Designing a nanobody against a BPL/LPL catalytic domain-containing protein, mutation by mutation

The target is a BPL/LPL catalytic domain-containing protein from Bacteroidia; the sequence used may be one domain of it.

Target sequence: MIKLEKYNLPDIEILKYNESNILVWQPDKTYAILGQRDNIESALNQENILIDNVIVMQRPSGGHSVILSPNTLVVSIISFQSSLTEIKQFFRNCNNYIINALKDQGVKNLEIKGVSDIVLNGKKIVGSSMYRGKDYLFFHAVINISEKVETIAKYLKHPDTEPDYRKGRNHLEFVTSILAQSYKINIKVLKSSLIQHYNN

Starting nanobody, numbered sequentially from 1: QVQLVESGGGLVQAGGSLRLSCAASRSDFEIYIVGWYRQAPGKQRELVADILGDGSTNYADSVKGRFTIARDNAKNTAYLQMNSLKPEDTAVYYCNAFDLDRYGEDLWGQGTQVTVSS

Structure prediction before any mutation:
């Protein structure tokens, strides 16, 4: 029987402050994080979750369920708004920080696809989602540095809905990692670059 | 397949009111973030108000206190109540719906003209 645990990952810390900020963090273990409207039955391969004792949490933000692991990097951004901000522009700005940081280490052929995805050579390496609080927008994204697509496919079912550009592809055809595309990323440099682009 | 249809525009004297409607052809309207945009001749399209599925609203400073955005999810419709209209509110008003959770679709209506005479 799979237990849904309370969301208690490091990015909740930036929600405690009344100021715009960024947190770039590496998960300490493997988690299956359900999107706000996903459930265990529709989103997860439950047998594999149980066999491997994967921790399952649900986040307050929308979007599809994801796998976090030490082979991924999470970017969490809170932005306090003094005036009406176009939500799509907020997503574009945040994803551009990620694209520019990856470009700084020589990664090429990066594109934004759908609403919130970054693709490398036509395959997804970053998924992101957003939540709006009373006075702020909260963005978080998962960058797949080196996690095996087989691991992602092991725990996640094909989603009920999908962006147009996915074209019905299964996980092995739709997602990839930066390493699988023959790029080696220094995670410490990537963290520094992300913070630098965010502050510029 | 999903379409947005705006209605309720027209000619009105300054100080008057209009209510714009945005009707969606899909029954799952509640998952969308809905925004009203406007574009005056020779100007860029600008967001004037949005409303999330949970009913939270936000407004541009230029319309705050005069415009009210609302939604009726049972009717798959969003509304923009425009009071105390000014000549500078003259524009084509567009409804936009945006879904972060499923398709990430960016849906636009055809626009409805609002003209405020002095």
């Amino acid at each position: 029987m799979i237990k849904l645990e309370k969301y208690n990952l490091p990015d909740i810390e930036i929600l405690k402050y009344n100021e715009s900020n960024i947190l770039v963090w590496q998960p300490d273990k493997t988690y299956a994080i359900l999107g706000q409207r996903d459930n265990i039955e529709s989103a997860l391969n439950q047998e594999n979750i149980l066999i491997d004792n994967v921790i399952v949490m649900q986040r307050p933000s929308g979007g599809h369920s994801v796998i976090l692991s030490p082979n991924t990097l999470v970017v969490s951004i809170i932005s306090f708004q003094s005036s009406l901000t176009e939500i799509k522009q907020f997503f574009r700005n945040c994803n551009n920080y990620i694209i520019n940081a990856l470009k700084d280490q020589g990664v090429k052929n990066l594109e934004i696809k759908g609403v919130s995805d970054i693709v490398l050579n036509g395959k997804k390496i970053v998924g992101s989602s957003m939540y709006r609080g009373k006075d702020y927008l909260f963005f978080h994204a998962v960058i797949n540095i080196s996690e095996k697509v087989e691991t992602i496919a092991k725990y996640l079912k094909h989603p009920d809905t999908e962006p147009d550009y996915r074209k019905g592809r299964n996980h092995l055809e739709f997602v990839t990692s930066i390493l699988a595309q023959s790029y080696k990323i220094n995670i410490k440099v990537l963290k520094s670059s992300l913070i630098q682009h965010y502050n510029n | 397949q999903v379409q947005l249809v705006e209605s309720g525009g027209g000619l009105v004297q300054a100080g008057g009111s209009l209510r714009l409607s945005c009707a969606a052809s899909r029954s799952d309207f509640e998952i969308y973030i809905v925004g009203w945009y406007r574009q005056a001749p020779g100007k860029q399209r600008e967001l004037v108000a949005d409303i999330l599925g949970d009913g939270s609203t936000n407004y541009a400073d230029s319309v705050k206190g005069r415009f009210t955005i609302a939604r009726d999810n049972a009717k798959n419709t969003a509304y923009l109540q425009m009071n105390s209209l000014k000549p500078e509110d003259t524009a084509v008003y567009y409804c936009n719906a945006f879904d972060l959770d499923r398709y990430g679709e960016d849906l636009w209506g055809q626009g409805t003209q609002v003209t405020v005479s002095s």

Every structure here is a computer model, and every binding effect is a prediction made by scoring those modelled interfaces, not a laboratory measurement.

1. The first design changes three residues in CDR3, the longest of the nanobody's variable loops: F98L/L100M/G104M. In the starting nanobody, Phe98 packs against target residues Ile87 and Lys88, on a helix, and Val115, in a loop. Leu100 sits against the target's Phe91 and Met130, while Gly104 makes only slight contact with Val115. The triple mutant comes out ahead in the prediction and becomes the new template. Leu98 keeps all three of its predecessor's contacts, and Met100 touches Phe91 and Val115. Met104 now reaches target residues Gly114, Val115, Ser116 and Pro163. The extra nonpolar surface at 104 may help, but the three mutations came together and can't be credited separately.

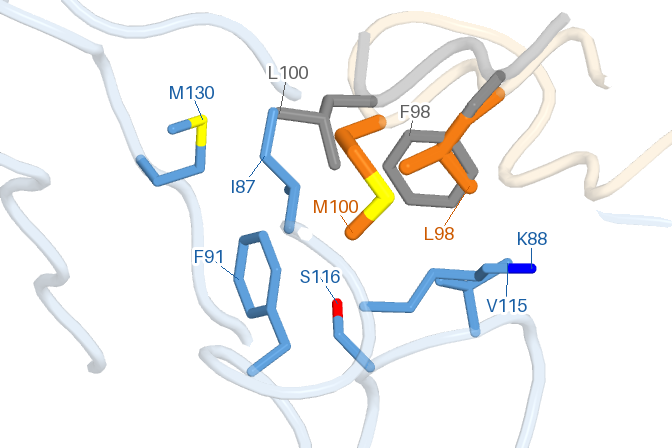
Close-up of F98L and L100M, with the old side chains in gray, the new ones in orange and target residues including Ile87, Lys88, Phe91, Val115 and Met130 in blue. Each close-up shows one of several predicted models, with close polar atoms joined by dashes; only those that persist from model to model count as bonds in the text.

2. I31L tests a single residue in CDR1. Ile31 lies beside the target's Arg37, a loop residue, and makes only slight contact with it. The mutation swaps one nonpolar side chain for another of the same size but a different shape. Predicted affinity decreases sharply, so the template stays as it was. Leu31 actually packs more fully on Arg37, and the binder's Asp101 gains a backbone-to-backbone hydrogen bond with target Gly63. Met104, however, loses its contacts with Ser116 and Pro163. That loss points in the right direction, but the contacts don't really account for so large a drop.

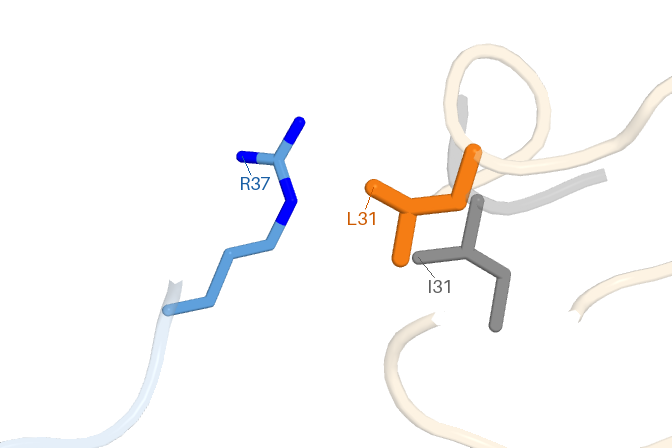
Close-up of I31L beside target residue Arg37.

3. I33L makes the same kind of swap two positions along CDR1. Ile33 packs on Ile87, on the target's helix. This design is predicted to stabilize the complex, and Leu33 joins the template. It still packs on Ile87, so the visible differences lie elsewhere. The binder's Arg102 gains side-chain hydrogen bonds to His64 and to the backbone of Gly63, and Asp101 pairs with Gly63 backbone to backbone. In exchange, Met100 loses its contacts with Phe91 and Val115, and Asp101 no longer packs on Gly62. The added polar contacts are a plausible reason for the gain, though an indirect one.

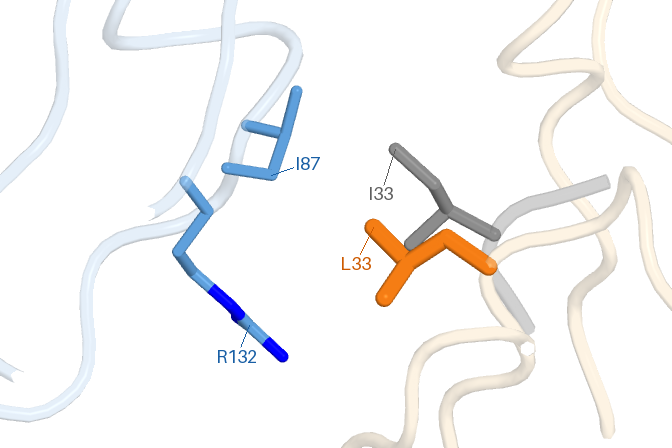
Close-up of I33L with target residues Ile87 and Arg132.

4. Next come three mutations at once: E30F/Y59I/L98D. Glu30 in CDR1 has a slight contact with target Arg37, and Tyr59 in CDR2 has a similarly light one with Leu84. Leu98 is far more engaged, packing on Ile87, Lys88 and Val115. The design falls far behind in the prediction and is dropped. The model finds no reliable placement for this variant, so there are no new contacts to interpret. L98D puts a negative charge where a nonpolar side chain had met Ile87 and Val115, which probably hurts, but the design can't separate its effect from the other two.

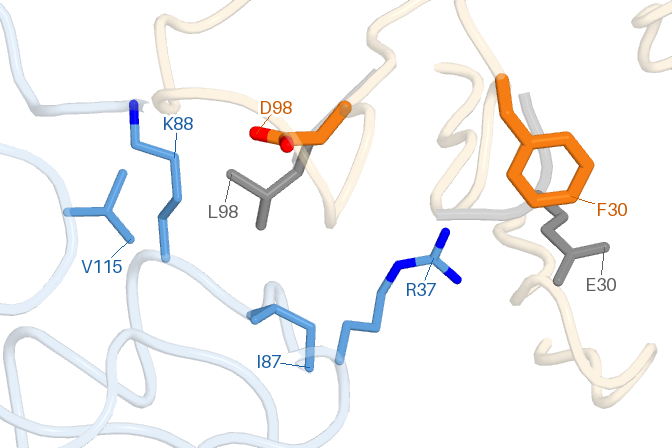
Close-up of L98D and E30F laid onto the earlier design's pose, with target residues Arg37, Ile87, Lys88 and Val115.

5. D50N/M100Y/D106Y touches both CDR2 and CDR3. Asp50 forms a salt bridge with Arg132, on a strand of the target, and Asp106 forms another with Lys88. Between them in sequence, Met100 packs on Ile87 and Met130. The triple mutant is predicted to destabilize the complex severely, and the template is kept. Again the model gives no trustworthy pose. Two negative charges that faced positive target residues are gone, and that is a likely part of the problem. How much each mutation contributes remains unknown.

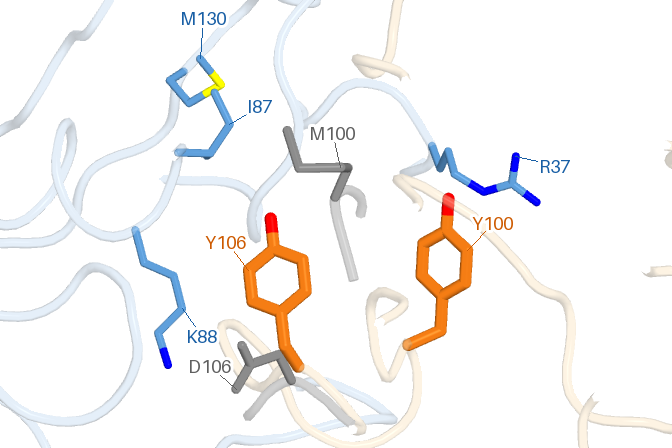
Close-up of M100Y and D106Y laid onto the earlier design's pose, with target residues Arg37, Ile87, Lys88 and Met130.

6. Y103N changes one CDR3 residue. Tyr103 is a busy side chain: it packs on target residues Gly62, Gly63, Phe91, Val115, Ser116 and Ser129, and its side chain hydrogen-bonds to the backbone of Met130. Asparagine is smaller, polar and not aromatic. On its own, the mutation costs a great deal of predicted affinity and isn't carried forward. Asn103 makes only light contact with Val115, Glu162 and Pro163. Nearby, Leu98 loses Val115 and Met104 loses Pro163. The likeliest reason is the loss of the large aromatic side chain and the contacts it made.

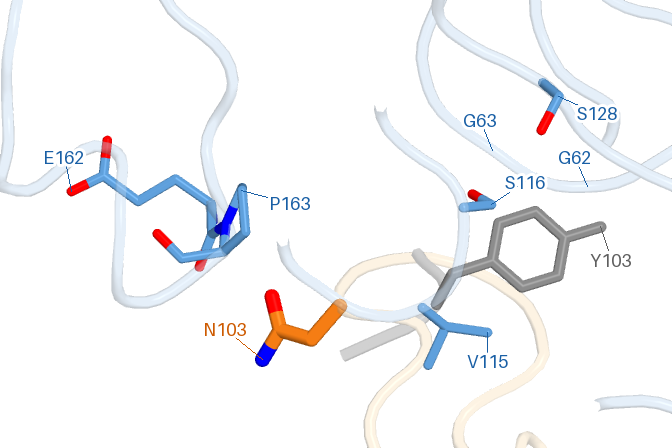
Close-up of Y103N with target residues including Gly62, Gly63, Val115, Ser116, Glu162 and Pro163.

7. M100E replaces a flexible nonpolar side chain with a charged one. Met100 packs on Ile87 and Met130 of the target, with Arg37 not far off in a neighboring loop. The result is a much weaker predicted complex, and Met100 stays. Glu100 does find partners, forming a salt bridge with Arg37 and a hydrogen bond to the backbone of Gly63. But the binder shifts on the target, Leu98 loses Ile87, and Tyr103 loses Gly62 and Val115. The new charge pairing apparently doesn't repay the lost nonpolar contact.

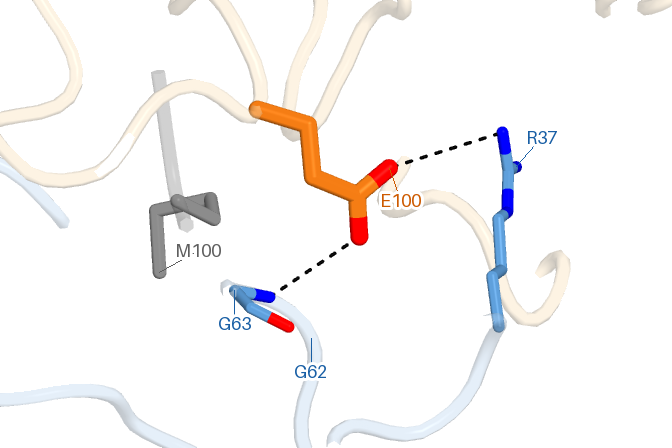
Close-up of M100E, the old binder laid onto the new pose, with target residues Arg37, Gly62 and Gly63.

8. R102N/Y103N revisits Tyr103 together with its neighbor. Arg102 forms salt bridges with target residues Asp38 and Asp160, hydrogen-bonds to His64, Thr161 and the backbone of Gly63, and packs on His64. Tyr103 has the broad contacts described above. This design is predicted to bind about as well as the template, which remains in place. Asn102 keeps a hydrogen bond to His64 and packs on Thr161. Asn103 now hydrogen-bonds to Ser116, Asp117 and the backbones of Lys113, Val115 and Ser116. This new polar network may offset what was lost, so asparagine at 103 can be tolerated in one setting and costly in another.

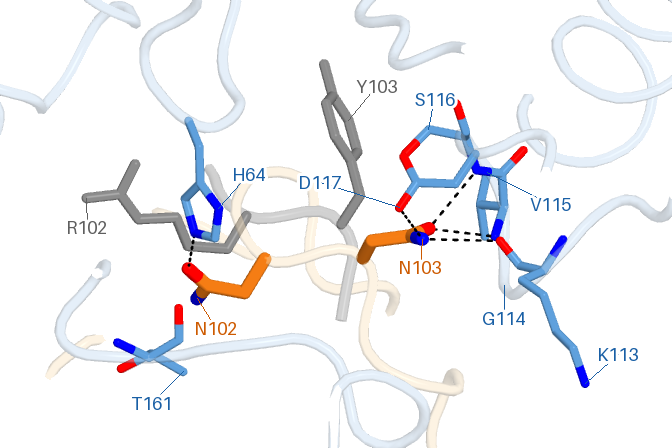
Close-up of R102N and Y103N with target residues His64, Lys113, Gly114, Val115, Ser116, Asp117 and Thr161.

9. D50G/L52F alters two CDR2 residues that both meet Arg132: Asp50 through its salt bridge, Leu52 through packing. The pair falls far behind the template, which is retained. Gly50 has no steady contact with the target, while Phe52 packs on Arg132 and also on Leu84. The binder's Asp54 picks up a salt bridge with Arg132, and Ser56 a hydrogen bond to it. Even so, the pose moves, Leu98 loses Ile87, and Arg102 loses its hydrogen bonds to His64 and the Gly63 backbone. The replacement charge contact seems not to make up for this wider disruption.

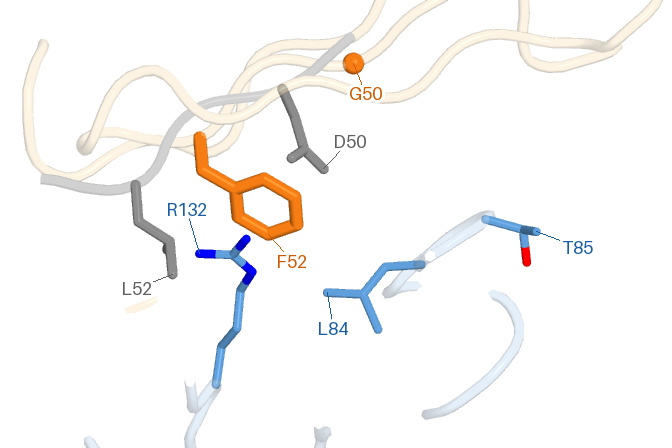
Close-up of D50G and L52F with target residues Leu84, Thr85 and Arg132.

10. D50T looks at position 50 alone. The residue being replaced, Asp50, holds the salt bridge with Arg132; threonine is similar in size but uncharged. Predicted affinity drops steeply, and Asp50 stays in the template. Thr50 makes no lasting contact with the target. With nothing else mutated, the result suggests that the negative charge opposite Arg132 matters.

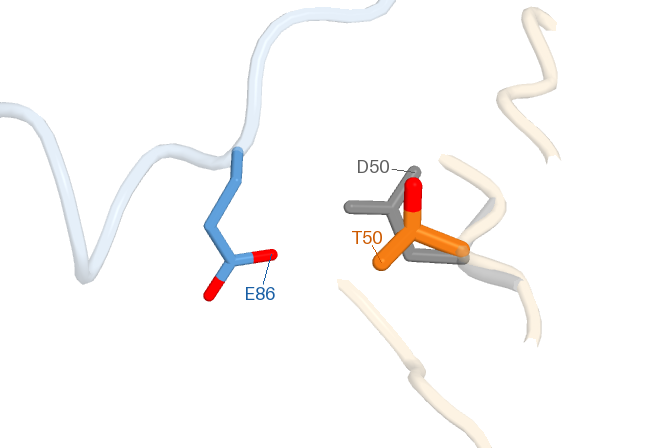
Close-up of D50T, the old binder laid onto the new pose, with target residue Glu86.

11. I31Y/D50E/R102K keeps the charge at two positions and enlarges a third side chain. Ile31 packs on Arg37, Asp50 bridges to Arg132, and Arg102 makes its several contacts with Asp38, Gly63, His64, Asp160 and Thr161. The combination is strongly destabilizing in the prediction and goes no further. Tyr31 still packs on Arg37, and Glu50 still forms the salt bridge. Lys102 holds on to Asp38 and His64 but loses Asp160, Thr161 and Gly63. Those missing polar contacts may contribute, though the other two mutations can't be ruled out.

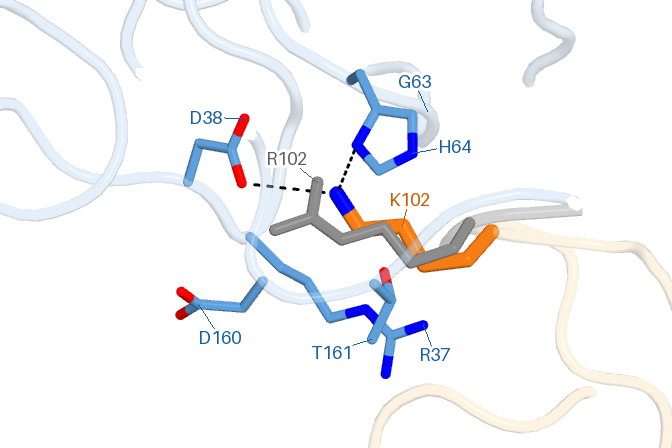
Close-up of R102K with target residues Arg37, Asp38, Gly63, His64, Asp160 and Thr161.

12. L98F/M104G restores the starting residues at two CDR3 positions while leaving Met100 in place. Leu98 packs on Ile87, Lys88 and Val115; Met104 packs on Glu162 and Pro163. The prediction barely moves, and the template is unchanged. Phe98 keeps Lys88 and Val115 but not Ile87, and Gly104 has no steady contact. Elsewhere, the binder's Glu30 forms a salt bridge with Arg37, Asn96 hydrogen-bonds to Lys88, and Tyr103 to the backbone of Gly62. These gains may balance the losses.

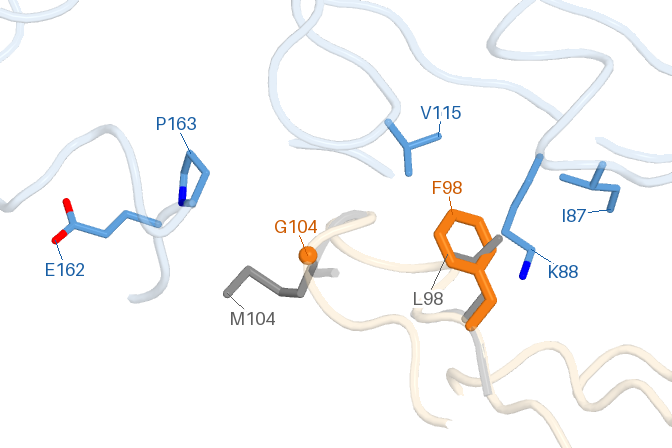
Close-up of L98F and M104G with target residues Ile87, Lys88, Val115, Glu162 and Pro163.

13. S56Q/N58G returns to CDR2. Ser56 has only a slight contact with Arg132, and Asn58 packs on Leu84, a loop residue of the target. The double mutant comes out ahead in the prediction and becomes the template. Gln56 is long enough to hydrogen-bond to both the side chain and the backbone of Arg132. Gly58 is left with light contacts to Leu84 and Arg132. The new hydrogen bonds offer a sensible explanation, but N58G was not tested separately.

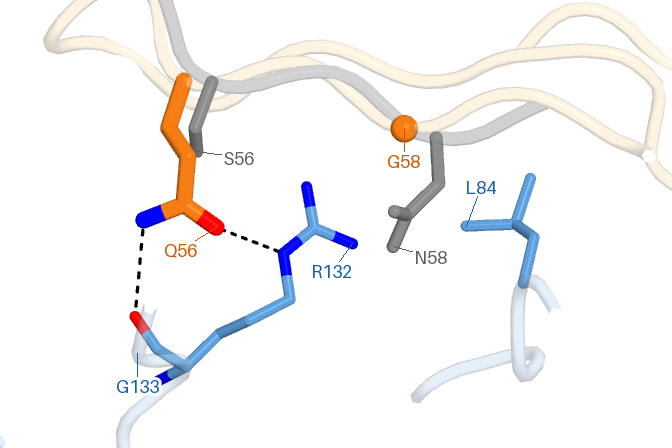
Close-up of S56Q and N58G with target residues Leu84, Arg132 and Gly133.

14. Q56T/Y103G shortens two side chains. Gln56 holds its two hydrogen bonds to Arg132, and Tyr103 its wide set of contacts around Gly62, Phe91 and Ser129. Predicted affinity decreases greatly, and neither mutation is kept. Thr56 packs on Arg132 and hydrogen-bonds to it through its own backbone. Gly103 offers no side chain and only grazes Gly114 and Val115. Losing the tyrosine's contacts is a probable cause, though the change at 56 came along with it.

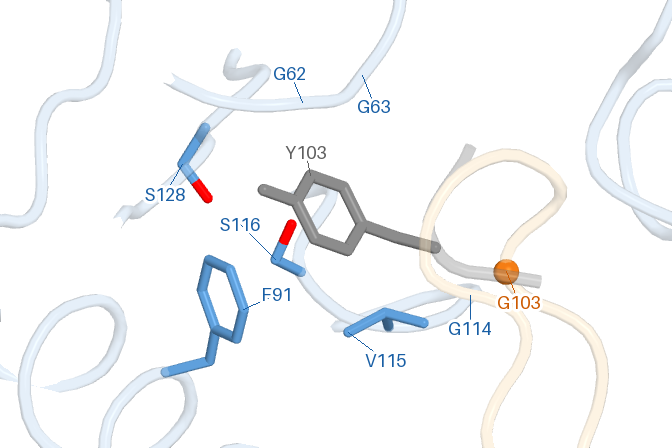
Close-up of Y103G with target residues including Gly62, Gly63, Phe91, Gly114, Val115 and Ser116.

15. L33F puts an aromatic ring in CDR1 where Leu33 packs on Ile87. This single mutation is predicted to destabilize the complex by a wide margin, so Leu33 remains. Phe33 still packs on Ile87, but Arg102 loses its hydrogen bond to the Gly63 backbone and Tyr103 loses Ser116. The bulkier side chain may disturb its surroundings, although the contacts show only part of the story.

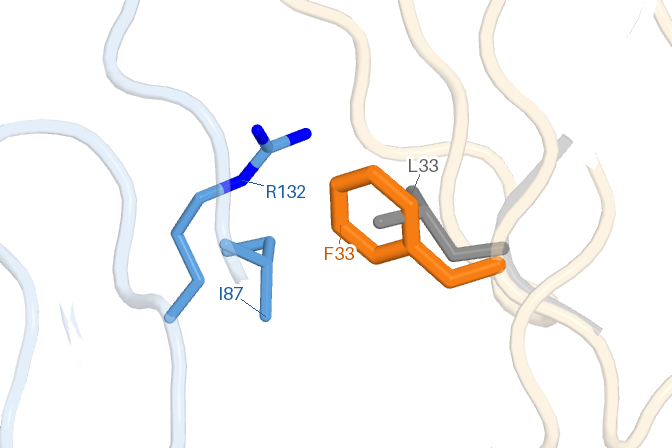
Close-up of L33F with target residues Ile87 and Arg132.

16. L33E/T57I/Y59F tries a charged residue at the same CDR1 position, with two changes in CDR2. Leu33 packs on Ile87, while Thr57 and Tyr59 have only slight contacts, with Arg132 and Leu84 respectively. The design comes out behind in the prediction, and the template stands. Glu33 and Ile57 make no steady contact, and Phe59 touches Leu84 as lightly as before. A charge is a poor match for nonpolar Ile87, which may explain the decline, but the three mutations aren't separated.

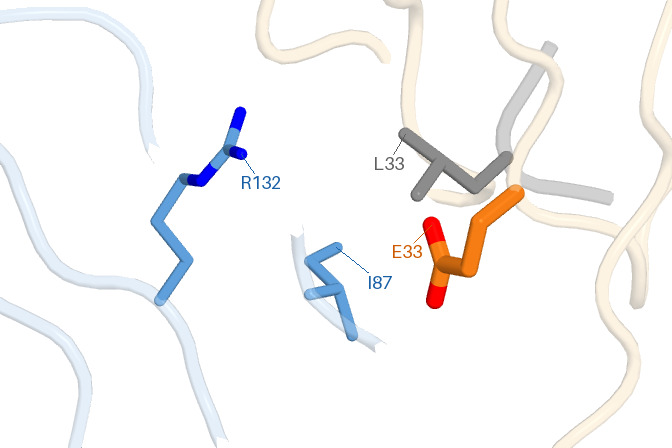
Close-up of L33E with target residues Ile87 and Arg132.

17. G58H/Y103H introduces two histidines. Gly58 lies lightly against Leu84 and Arg132, and Tyr103 is the same well-connected residue as before. The pair is predicted to weaken binding severely and is not adopted. His58 packs on Leu84 and Arg132 and hydrogen-bonds to the latter, but Gln56 loses both of its hydrogen bonds to Arg132. His103 keeps Gly62, Phe91 and Ser129 while losing the rest, including the bond to the Met130 backbone. Histidine is aromatic but smaller than tyrosine, which fits the reduced contact; the share due to each mutation is unclear.

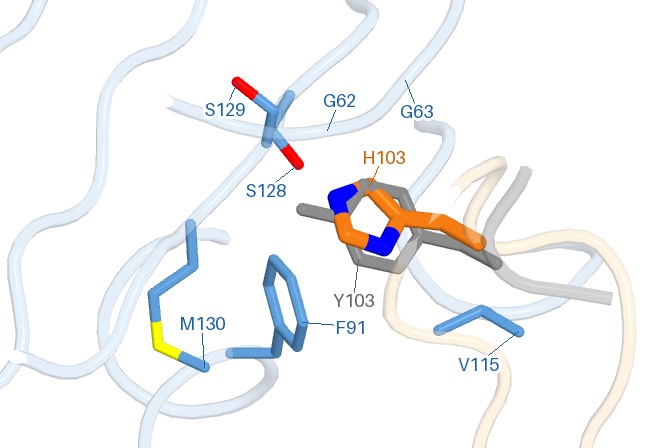
Close-up of Y103H with target residues including Gly62, Gly63, Phe91, Val115, Ser129 and Met130.

The best design overall is therefore the template set by S56Q/N58G. It carries I33L, S56Q, N58G, F98L, L100M and G104M, and its predicted affinity is far above that of the starting nanobody.

Final nanobody: QVQLVESGGGLVQAGGSLRLSCAASRSDFEIYLVGWYRQAPGKQRELVADILGDGQTGYADSVKGRFTIARDNAKNTAYLQMNSLKPEDTAVYYCNALDMDRYMEDLWGQGTQVTVSS

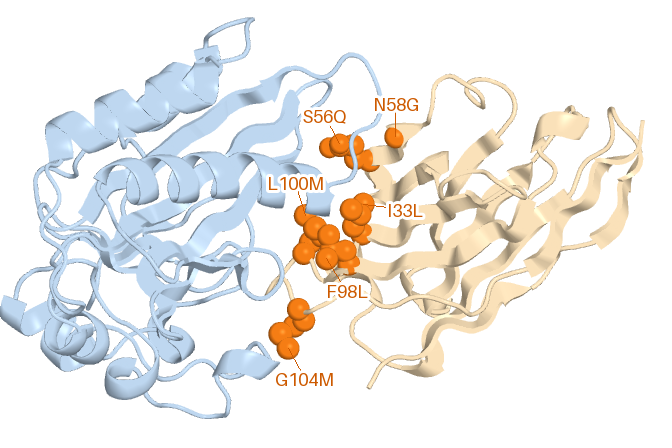
The whole final complex, with the target in pale blue, the binder in pale orange and the side chains that differ from the start as orange spheres.

What does this target want from a binder? The predictions favor a nonpolar patch flanked by well-placed charges. Around the target's Ile87, they favor leucine at binder position 33: isoleucine ranks lower, phenylalanine much lower, and glutamate did poorly in a combination. Position 98 accepts leucine or phenylalanine, while the one design with aspartate there fared badly. Methionine suits position 100, where glutamate alone was costly. Position 31 favors isoleucine, even over leucine, for reasons the contacts don't make clear.

Opposite Arg132, the predictions favor aspartate at position 50. Every design that changed it fell far behind, including the one with threonine alone, although glutamate was tried only alongside other mutations. Glutamine at 56 adds hydrogen bonds to the same arginine and came in with glycine at 58. Asp106, facing Lys88, looks worth keeping, but its only replacement was tested in a group.

Tyrosine at 103 is the broadest contact and generally the favored choice. Asparagine there was costly alone yet neutral beside R102N, so neighboring residues matter. Arg102 makes many polar contacts, but that neutral result means it can't be called essential. Methionine at 104 is likewise optional on this evidence.

The main things to avoid are charge against the nonpolar patch, loss of the negative charge facing Arg132, and extra bulk at position 33. A new hydrogen bond or salt bridge is no guarantee of improvement: several designs gained one and still fell behind when contacts elsewhere were lost.